# A minibinder against a phosphopantetheine-binding protein

The target was a phosphopantetheine-binding protein from Mycobacteriales.

Target sequence: MADRGGVPPPVFTPTRYRPPHTPTEHIIADTFAEVLGLDRVGLDDNFFTLGGDSLLATRATTRLQLALNTEIPIRTLFDTPTVTDLANHLH

Starting minibinder: MRERLRRVMERLAREFGLEFSETPKGNFEVSADGEVLGRARVTSDGERLVFLAEVGDWRITLQVPASPSMDPERLRRYVRDELREAVRRYRAAQ

The two are predicted to dock like this:
């Protein structure tokens, strides 16, 4: 098995905006937008594709835990990085 | 790496007639003639350059590894060429 630990290729990602619908989705999308410095975040936007990293992920999960009154380990955001996936994981 | 990105963005602004401003949230807003074209940032670990452009209801994201050091001029050409190609490719797919 060849090791591909070299420089990853450029990643091009087009994403259509799908607005949040549920209260949980709104809270997650607004939190992602605030932490990432964006005007909006849609249901299919991936937190890390948009420029999130471990520092911003910590900030986002901390805010979400307070707003949603539930535990959100940082690993959960890495495993379910879209608004839709995270909302589904929480409910 | 952030200071290098700032210098690259300033040079791109002059070459293409774009304006750059650092936002309070740590991104660089890119505009021309008063129209925002998109945003750029470097991740806090310094490993990725991320460019985002809005085209209609679509967000186009280009991630470029910030690995082995390029000189500022080479990085500038790489970013310019990749961003232009990404926007062109998406528009051609509409």
């Amino acid at each position: 098995m060849a090791d591909r630990g070299g420089v990853p290729p450029p990643v091009f990602t087009p994403t259509r905006y799908r607005p949040p619908h549920t209260p949980t989705e709104h809270i997650i999308a607004d939190t992602f937008a605030e932490v990432l410095g964006l005007d909006r975040v849609g249901l299919d936007d991936n937190f890390f594709t948009l420029g999130g990293d471990s520092l911003l992920a910590t900030r986002a999960t901390t805010r979400l835990q307070l707003a949603l009154n539930t535990e959100i380990p940082i690993r959960t955001l890495f495993d379910t990085p879209t608004v839709t996936d995270l909302a589904n994981h929480l409910h | 790496m952030r200071e290098r990105l700032r210098r690259v963005m300033e040079r791109l602004a002059r070459e293409f007639g774009l304006e750059f401003s650092e936002t309070p949230k740590g991104n660089f807003e890119v505009s021309a003639d008063g129209e925002v074209l998109g945003r750029a940032r470097v991740t806090s670990d310094g490993e990725r350059l991320v460019f985002l452009a809005e085209v209609g209801d679509w967000r186009i994201t280009l991630q470029v590894p910030a690995s082995p050091s390029m000189d500022p001029e080479r990085l500038r050409r790489y970013v310019r060429d990749e961003l232009r190609e990404a926007v062109r490719r998406y528009r051609a797919a509409q």

All structures and changes in binding described here were computed predictions, not laboratory measurements.

## The binder's sheet and an adjoining loop

The first step changed Val50 to Ile and Gly56 to Trp in the starting design, and the pair was predicted to be tolerated. On binder strand 4, isoleucine rested against target Gly51 as valine had, while the loop tryptophan, like the glycine, only grazed target Arg40. Contacts appeared elsewhere, including a salt bridge from binder Lys25 to target Asp39, but brought no net gain. The starting design remained the template, the design on which each new mutation was made.

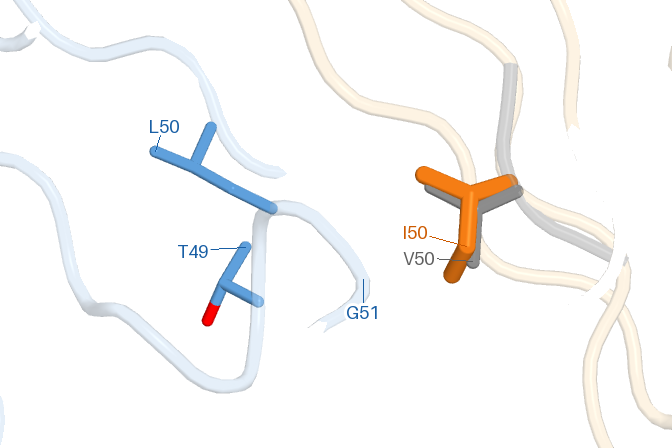
Val50 to Ile beside target Thr49, Leu50 and Gly51, with the old side chain in gray, the new one in orange and target residues in blue. Here and below, any dashes link polar atoms that lie close in one sampled model; the text goes by what most predictions agree on, which may be fewer bonds.

With Arg59 changed to Ser on strand 5, predicted affinity was far lower. The arginine had formed a salt bridge with target Asp45, hydrogen-bonded to the backbone of target Arg40 and lain against target Leu50. Serine has neither the reach nor the charge for this, a likely cause of the loss, although the variant could not be placed reliably on the target.

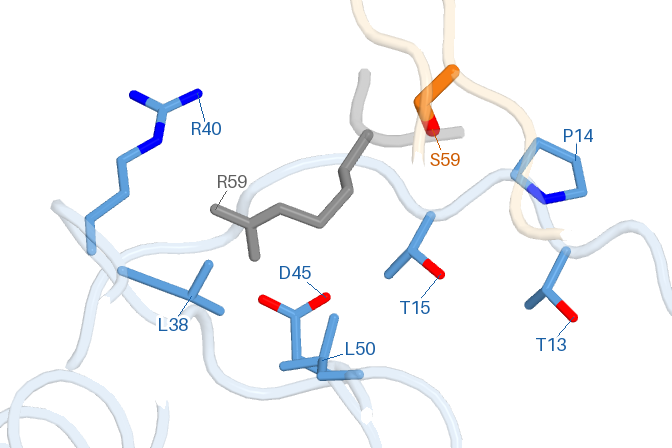
Arg59 to Ser, overlaid on the template's pose, near target Thr15, Arg40, Asp45 and Leu50.

Mutating Arg39 to Lys together with Leu52 to Glu left the modelled interaction about as strong as before. Lysine did not keep the arginine's salt bridge to target Asp39, and glutamate only brushed target Leu38, where leucine had nestled against both Leu38 and Leu50. New contacts, such as binder Leu62 against target Phe12, may have compensated. Neither mutation was kept.

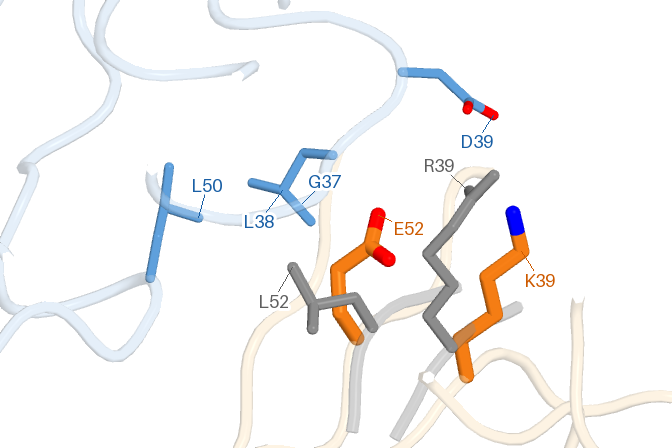
Leu52 to Glu and Arg39 to Lys, with target Gly37, Leu38, Asp39 and Leu50.

A binder with its loop residue Asp45 changed to Ile was predicted to bind worse. The aspartate had made only glancing contact with target Asp53, and the variant's position on the target was uncertain, so the contacts offered no explanation.

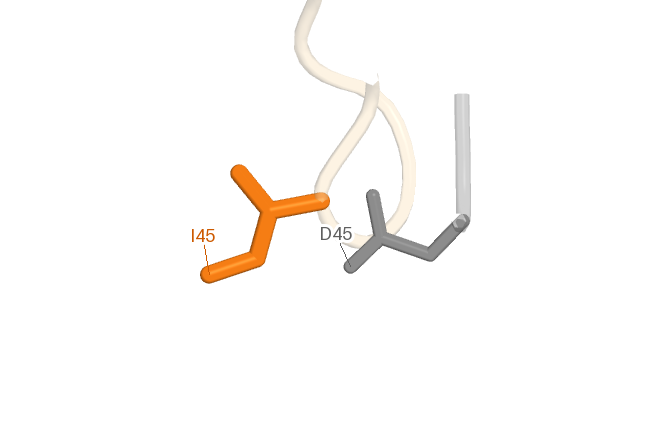
Binder Asp45 to Ile, overlaid on the template's pose, with no target residue near enough to draw.

Gln63 to Ile, on strand 5, was predicted to be advantageous. Isoleucine kept the contact with target Thr49, but the backbone hydrogen bond to target Val11 was lost. Elsewhere, binder Tyr78 settled against target Pro10, and binder Glu54 lost its salt bridge to target Arg40. This mixed exchange did not clearly account for the gain. The Ile63 variant became the template.

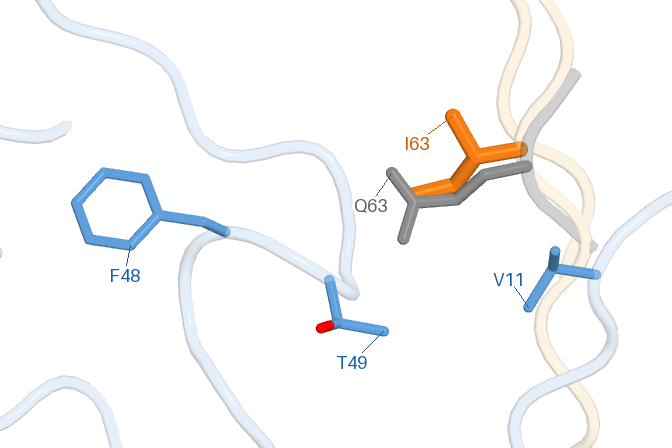
Gln63 to Ile beside target Val11, Phe48 and Thr49.

The modelled interaction became much weaker when Val50 was changed to Gln. A hydrogen bond to the backbone of target Leu50 replaced the packing against target Gly51, and binder Ile63 came away from target Thr49. Since isoleucine had been accepted here in a paired mutation, the site may prefer a branched, nonpolar side chain to an amide that is costly to strip of water.

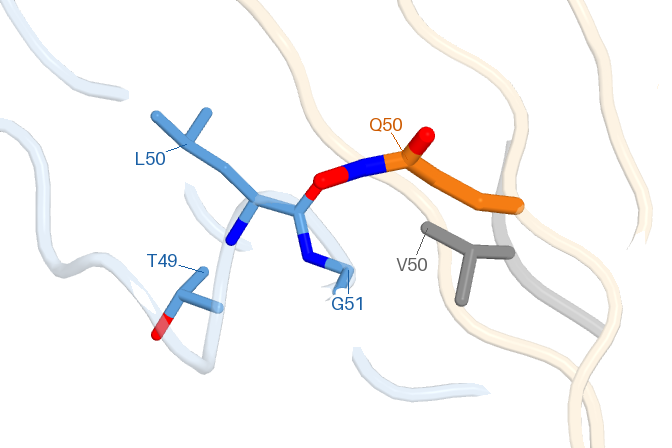
Val50 to Gln beside target Thr49, Leu50 and Gly51.

The next step combined Glu54 to Gln with Thr61 to Trp, and predicted affinity fell steeply. Gln54 hydrogen-bonded to target Asp39, whereas the glutamate had only skimmed target Arg40. Trp61 preserved the backbone pairing with target Thr13 but leaned on target Leu38 and Leu50 in place of Thr49, and binder Trp58 lost its hold on target Pro14 and Thr15. The bulky new ring may have unseated strand 5, though the two mutations were not tested separately.

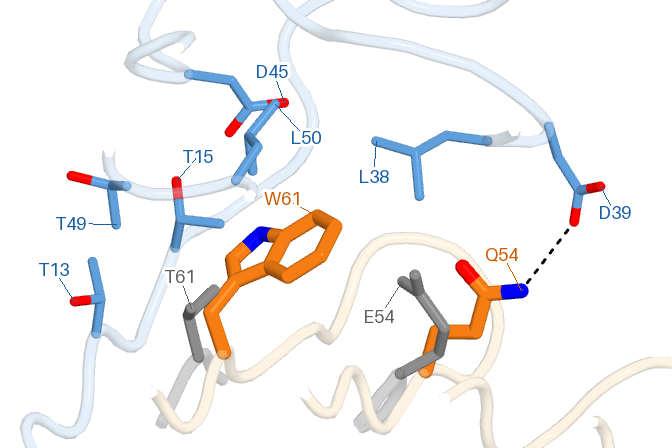
Thr61 to Trp and Glu54 to Gln, with target Thr13, Leu38, Asp39, Thr49 and Leu50.

## Around target Gly37, Asp53 and Phe12

With Asn27 changed to Trp and Glu82 to Gln, the design was predicted to bind far better. On strand 2, tryptophan retained the asparagine's hydrogen bonds to the backbone of target Leu36 and Gly37 and added packing against Gly37 and Leu38. An indole suits such a stretch of chain because it offers both a hydrogen-bond donor and a broad, flat face. On helix 2, residue 82 touched target Phe12 before and after, and elsewhere binder Arg59 gained a salt bridge to target Asp39. The contacts suggested Trp27 as the larger contributor, but no variant isolated it. Both mutations entered the template.

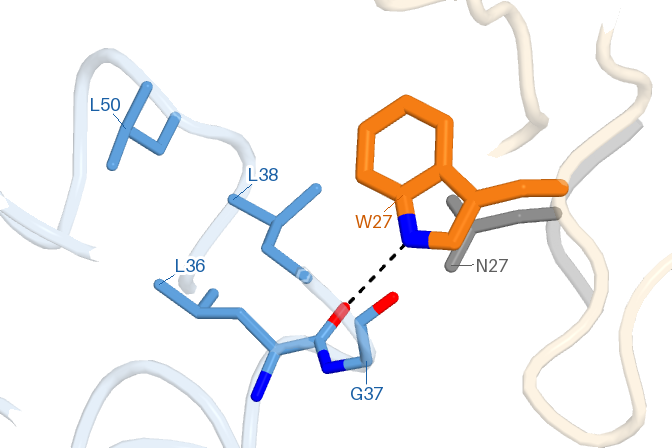
Asn27 to Trp beside target Leu36, Gly37, Leu38 and Leu50.

Ser44 to Trp was predicted to be damaging. This loop serine had hydrogen-bonded to target Asp53 through both backbone and side chain, whereas tryptophan found no lasting partner. Binder Trp27 also lost its bond to target Leu36. A small hydroxyl next to a backbone amide can cradle a carboxylate, an arrangement the large ring probably could not reproduce.

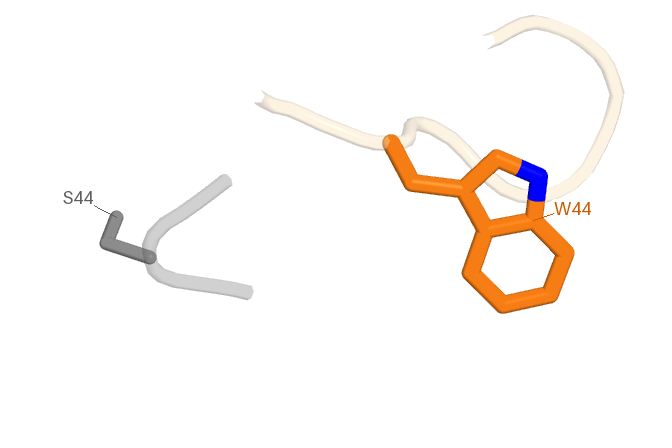
Ser44 to Trp, with the template overlaid on the new pose and no target residue near enough to draw.

Predicted affinity was essentially unchanged by Leu62 to Tyr. Leucine had touched target Phe12 from strand 5, and tyrosine reached target Pro10 as well, while binder Arg74 gained a salt bridge to target Asp3. The wider contact brought no evident benefit, and the template kept leucine.

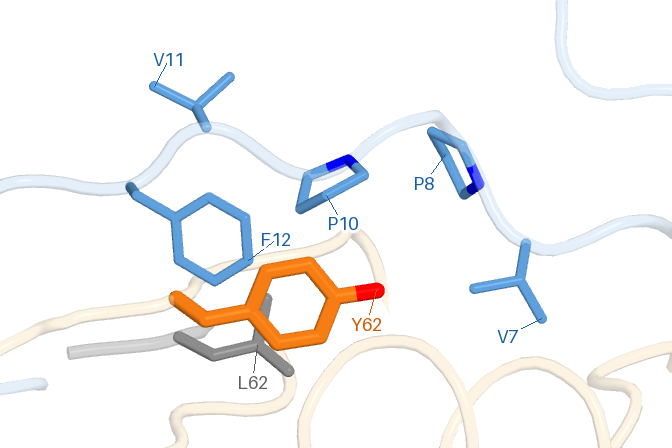
Leu62 to Tyr near target Pro10, Val11 and Phe12.

Changing the loop residue Thr43 to Met weakened the modelled interaction. Both side chains lay against target Gly51, but binder Arg48 lost its hydrogen bonds to the backbone of target Phe48 and Gly52, and binder Ile60 parted from target Phe12. The longer methionine may have shifted how the binder sat.

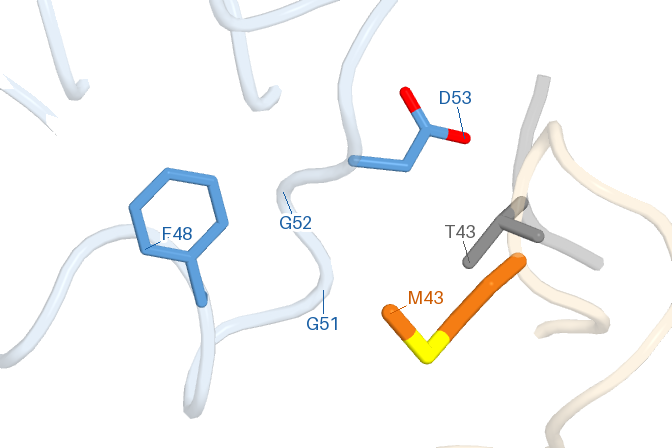
Thr43 to Met beside target Phe48, Gly51, Gly52 and Asp53.

Arg48 to Gln, on strand 4, was predicted to be tolerated. Glutamine gave up the bonds to the backbone of target Phe48 and Gly52 and made no consistent contact of its own. Those bonds therefore seemed dispensable, and their loss alone was unlikely to explain the previous step. The mutation was not adopted.

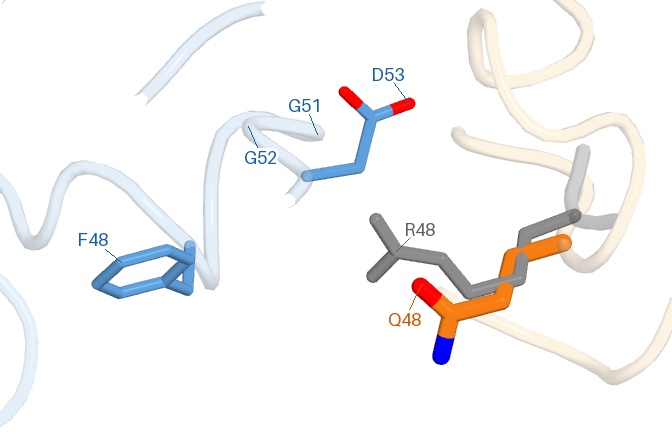
Arg48 to Gln near target Phe48, Gly51, Gly52 and Asp53.

The variant with Lys25 changed to Gln was predicted to bind about as well as the template. The loop lysine had touched target Gly37 while lying near positive charges, including target Arg63. Glutamine removed that like-charge pairing and touched target Leu36 as well as Gly37, so any repulsion had apparently cost little. Lysine stayed.

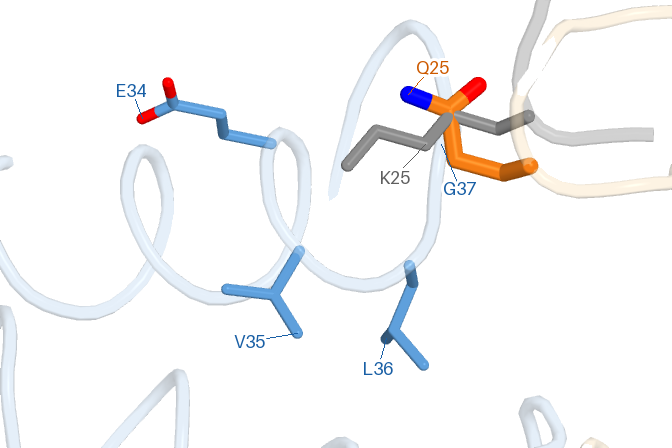
Lys25 to Gln beside target Glu34, Val35, Leu36 and Gly37.

## The paired strands and helix 2

Arg59 to Ala was predicted to be severely damaging. The backbone hydrogen bond with target Thr15 survived, but the salt bridges to target Asp39 and Asp45 and the bond to the backbone of target Arg40 disappeared. Neighbouring binder Trp58 also lost contact with target Pro14, Thr15 and Arg16. Together with the serine result, this implied that backbone pairing was insufficient here without a long, positive side chain to anchor it.

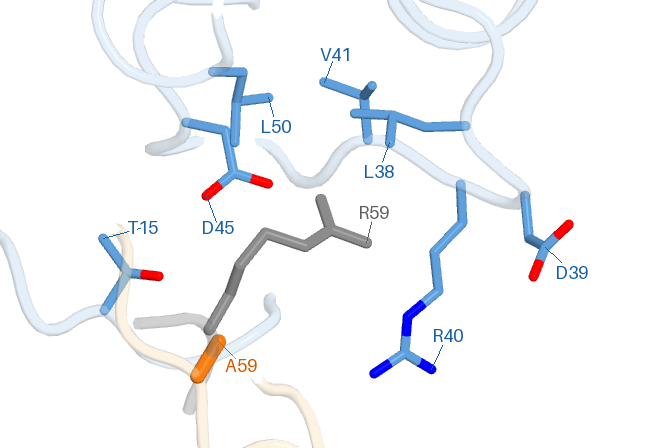
Arg59 to Ala, with target Thr15, Asp39, Arg40, Asp45 and Leu50.

Replacing Gln82 with Phe made little difference to predicted affinity. Either side chain rested on target Phe12, and an aromatic partner for that ring offered no apparent advantage. Binder Arg59 meanwhile exchanged its salt bridge to target Asp39 for contact with target Leu50. The template kept Gln82.

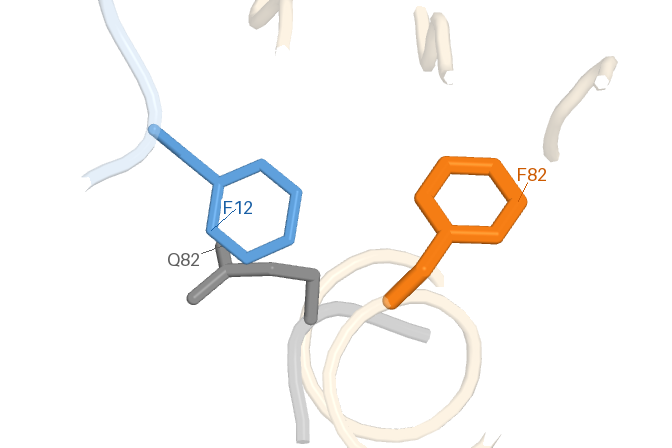
Gln82 to Phe beside target Phe12, with the template overlaid on the new pose.

When Ile63 was changed back to Gln, the modelled interaction grew stronger. The backbone hydrogen bond to target Val11 returned, contact with target Thr49 persisted, and binder Pro65 met target Val7. Binder Val50 lost contact with target Gly51, and binder Arg59 its bridge to target Asp39. Longer strand pairing may have helped, but isoleucine had been preferred before Trp27 and Gln82 arrived, so the choice seemed to depend on the rest of the binder. This variant became the template.

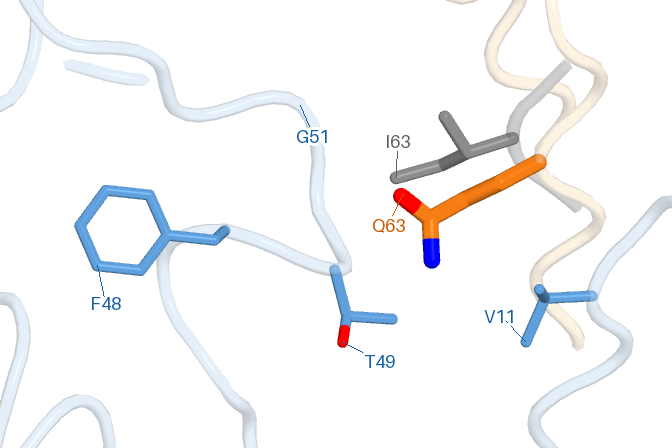
Ile63 to Gln beside target Val11, Phe48, Thr49 and Gly51.

Leu62 to Met lowered predicted affinity. Methionine touched target Pro10 in addition to Phe12, just as the tolerated tyrosine had on an earlier template, so the contacts did not explain the decline.

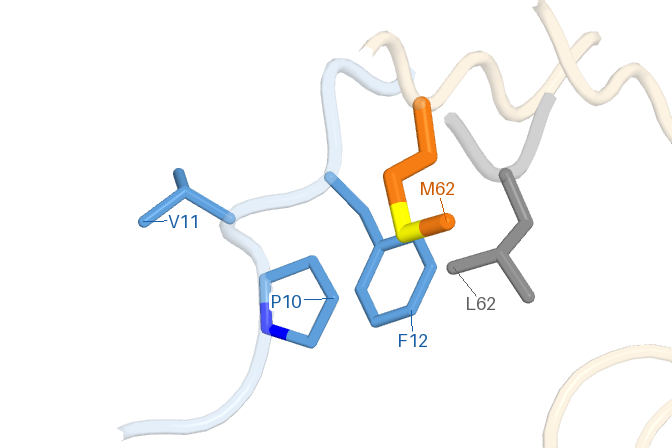
Leu62 to Met near target Pro10, Val11 and Phe12.

## The target's charged loops

With Glu54 changed to Arg on strand 4, the design was predicted to bind worse. Glutamate had been in marginal contact with target Arg40. Arginine formed a salt bridge to target Asp39 but also brought its positive charge close to Arg40, and that repulsion may have outweighed the new pairing.

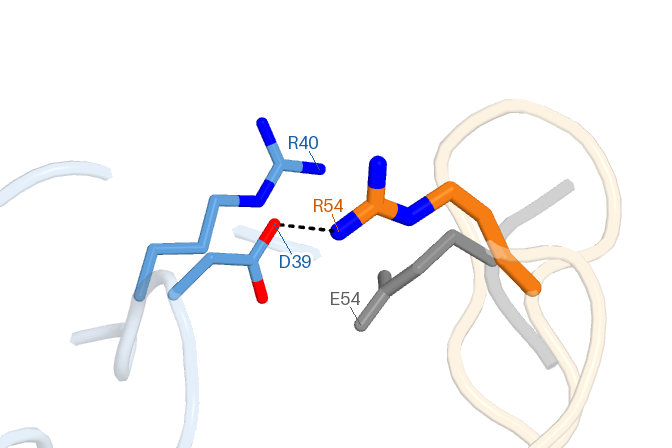
Glu54 to Arg beside target Asp39 and Arg40.

Mutating binder Asp45 to Val made the modelled interaction far weaker. In this template the aspartate's backbone had hydrogen-bonded to target Asp53, despite their like charges. Valine instead pressed against target Gly51 and Asp53, while binder Trp27 lost its bond to target Leu36 and binder Lys25 left target Gly37. Valine and the earlier isoleucine are both nonpolar and branched close to the backbone, and either may have distorted this loop.

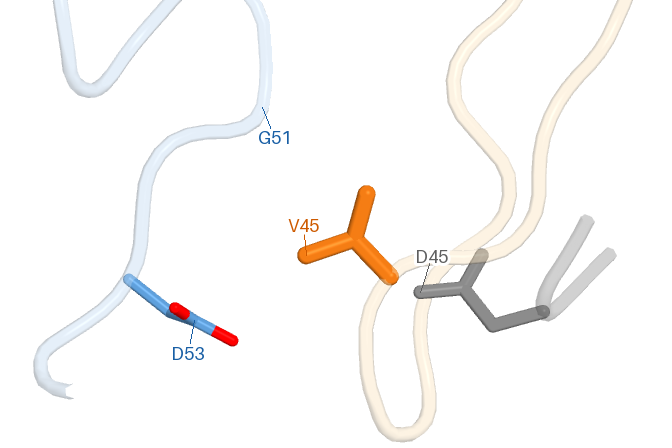
Binder Asp45 to Val near target Gly51 and Asp53, with the template overlaid on the new pose.

## The interface as a whole

The best design was the template obtained on restoring Gln63. It differed from the start only by Asn27 to Trp and Glu82 to Gln, and was predicted to bind far better.

Final minibinder: MRERLRRVMERLAREFGLEFSETPKGWFEVSADGEVLGRARVTSDGERLVFLAEVGDWRITLQVPASPSMDPERLRRYVRDQLREAVRRYRAAQ

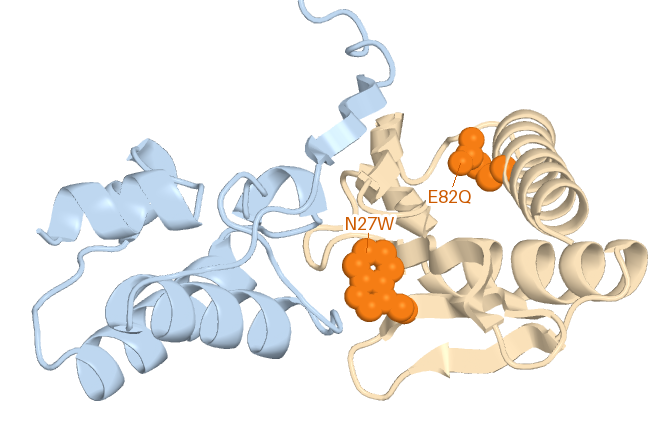
The final complex, with the target in pale blue, the binder in pale orange and the mutated side chains Trp27 and Gln82 as orange spheres.

The predictions favored a binder that paired its backbone with target Val11, Thr13, Thr15 and Tyr17, here through Gln63, Thr61, Arg59 and Asp57, while binder Trp58, Ile60 and Leu62 covered target Pro14 and Phe12. The clearest side-chain preference was for arginine at binder position 59, long and charged enough to reach target Asp45. Tryptophan at 27, combining hydrogen bonds and packing along target Leu36 to Leu38, was favored jointly with glutamine at 82. Near target Gly51 and Asp53, the preferred binder residues were the small, polar Thr43, Ser44 and Asp45, with a branched, nonpolar side chain at 50. Glutamine was preferred to isoleucine at 63 once Trp27 and Gln82 were present.

The predictions argued against shortening binder Arg59, putting bulky or nonpolar residues at 43 to 45, and using glutamine at 50, arginine at 54, methionine at 62 or the combination of Gln54 and Trp61. Binder positions 25, 39, 48, 52 and 56 accepted the substitutions tried without benefiting from them. An added contact was often not enough to raise predicted affinity, and the favored design enlarged the interface while leaving the paired strand and the polar loop in place.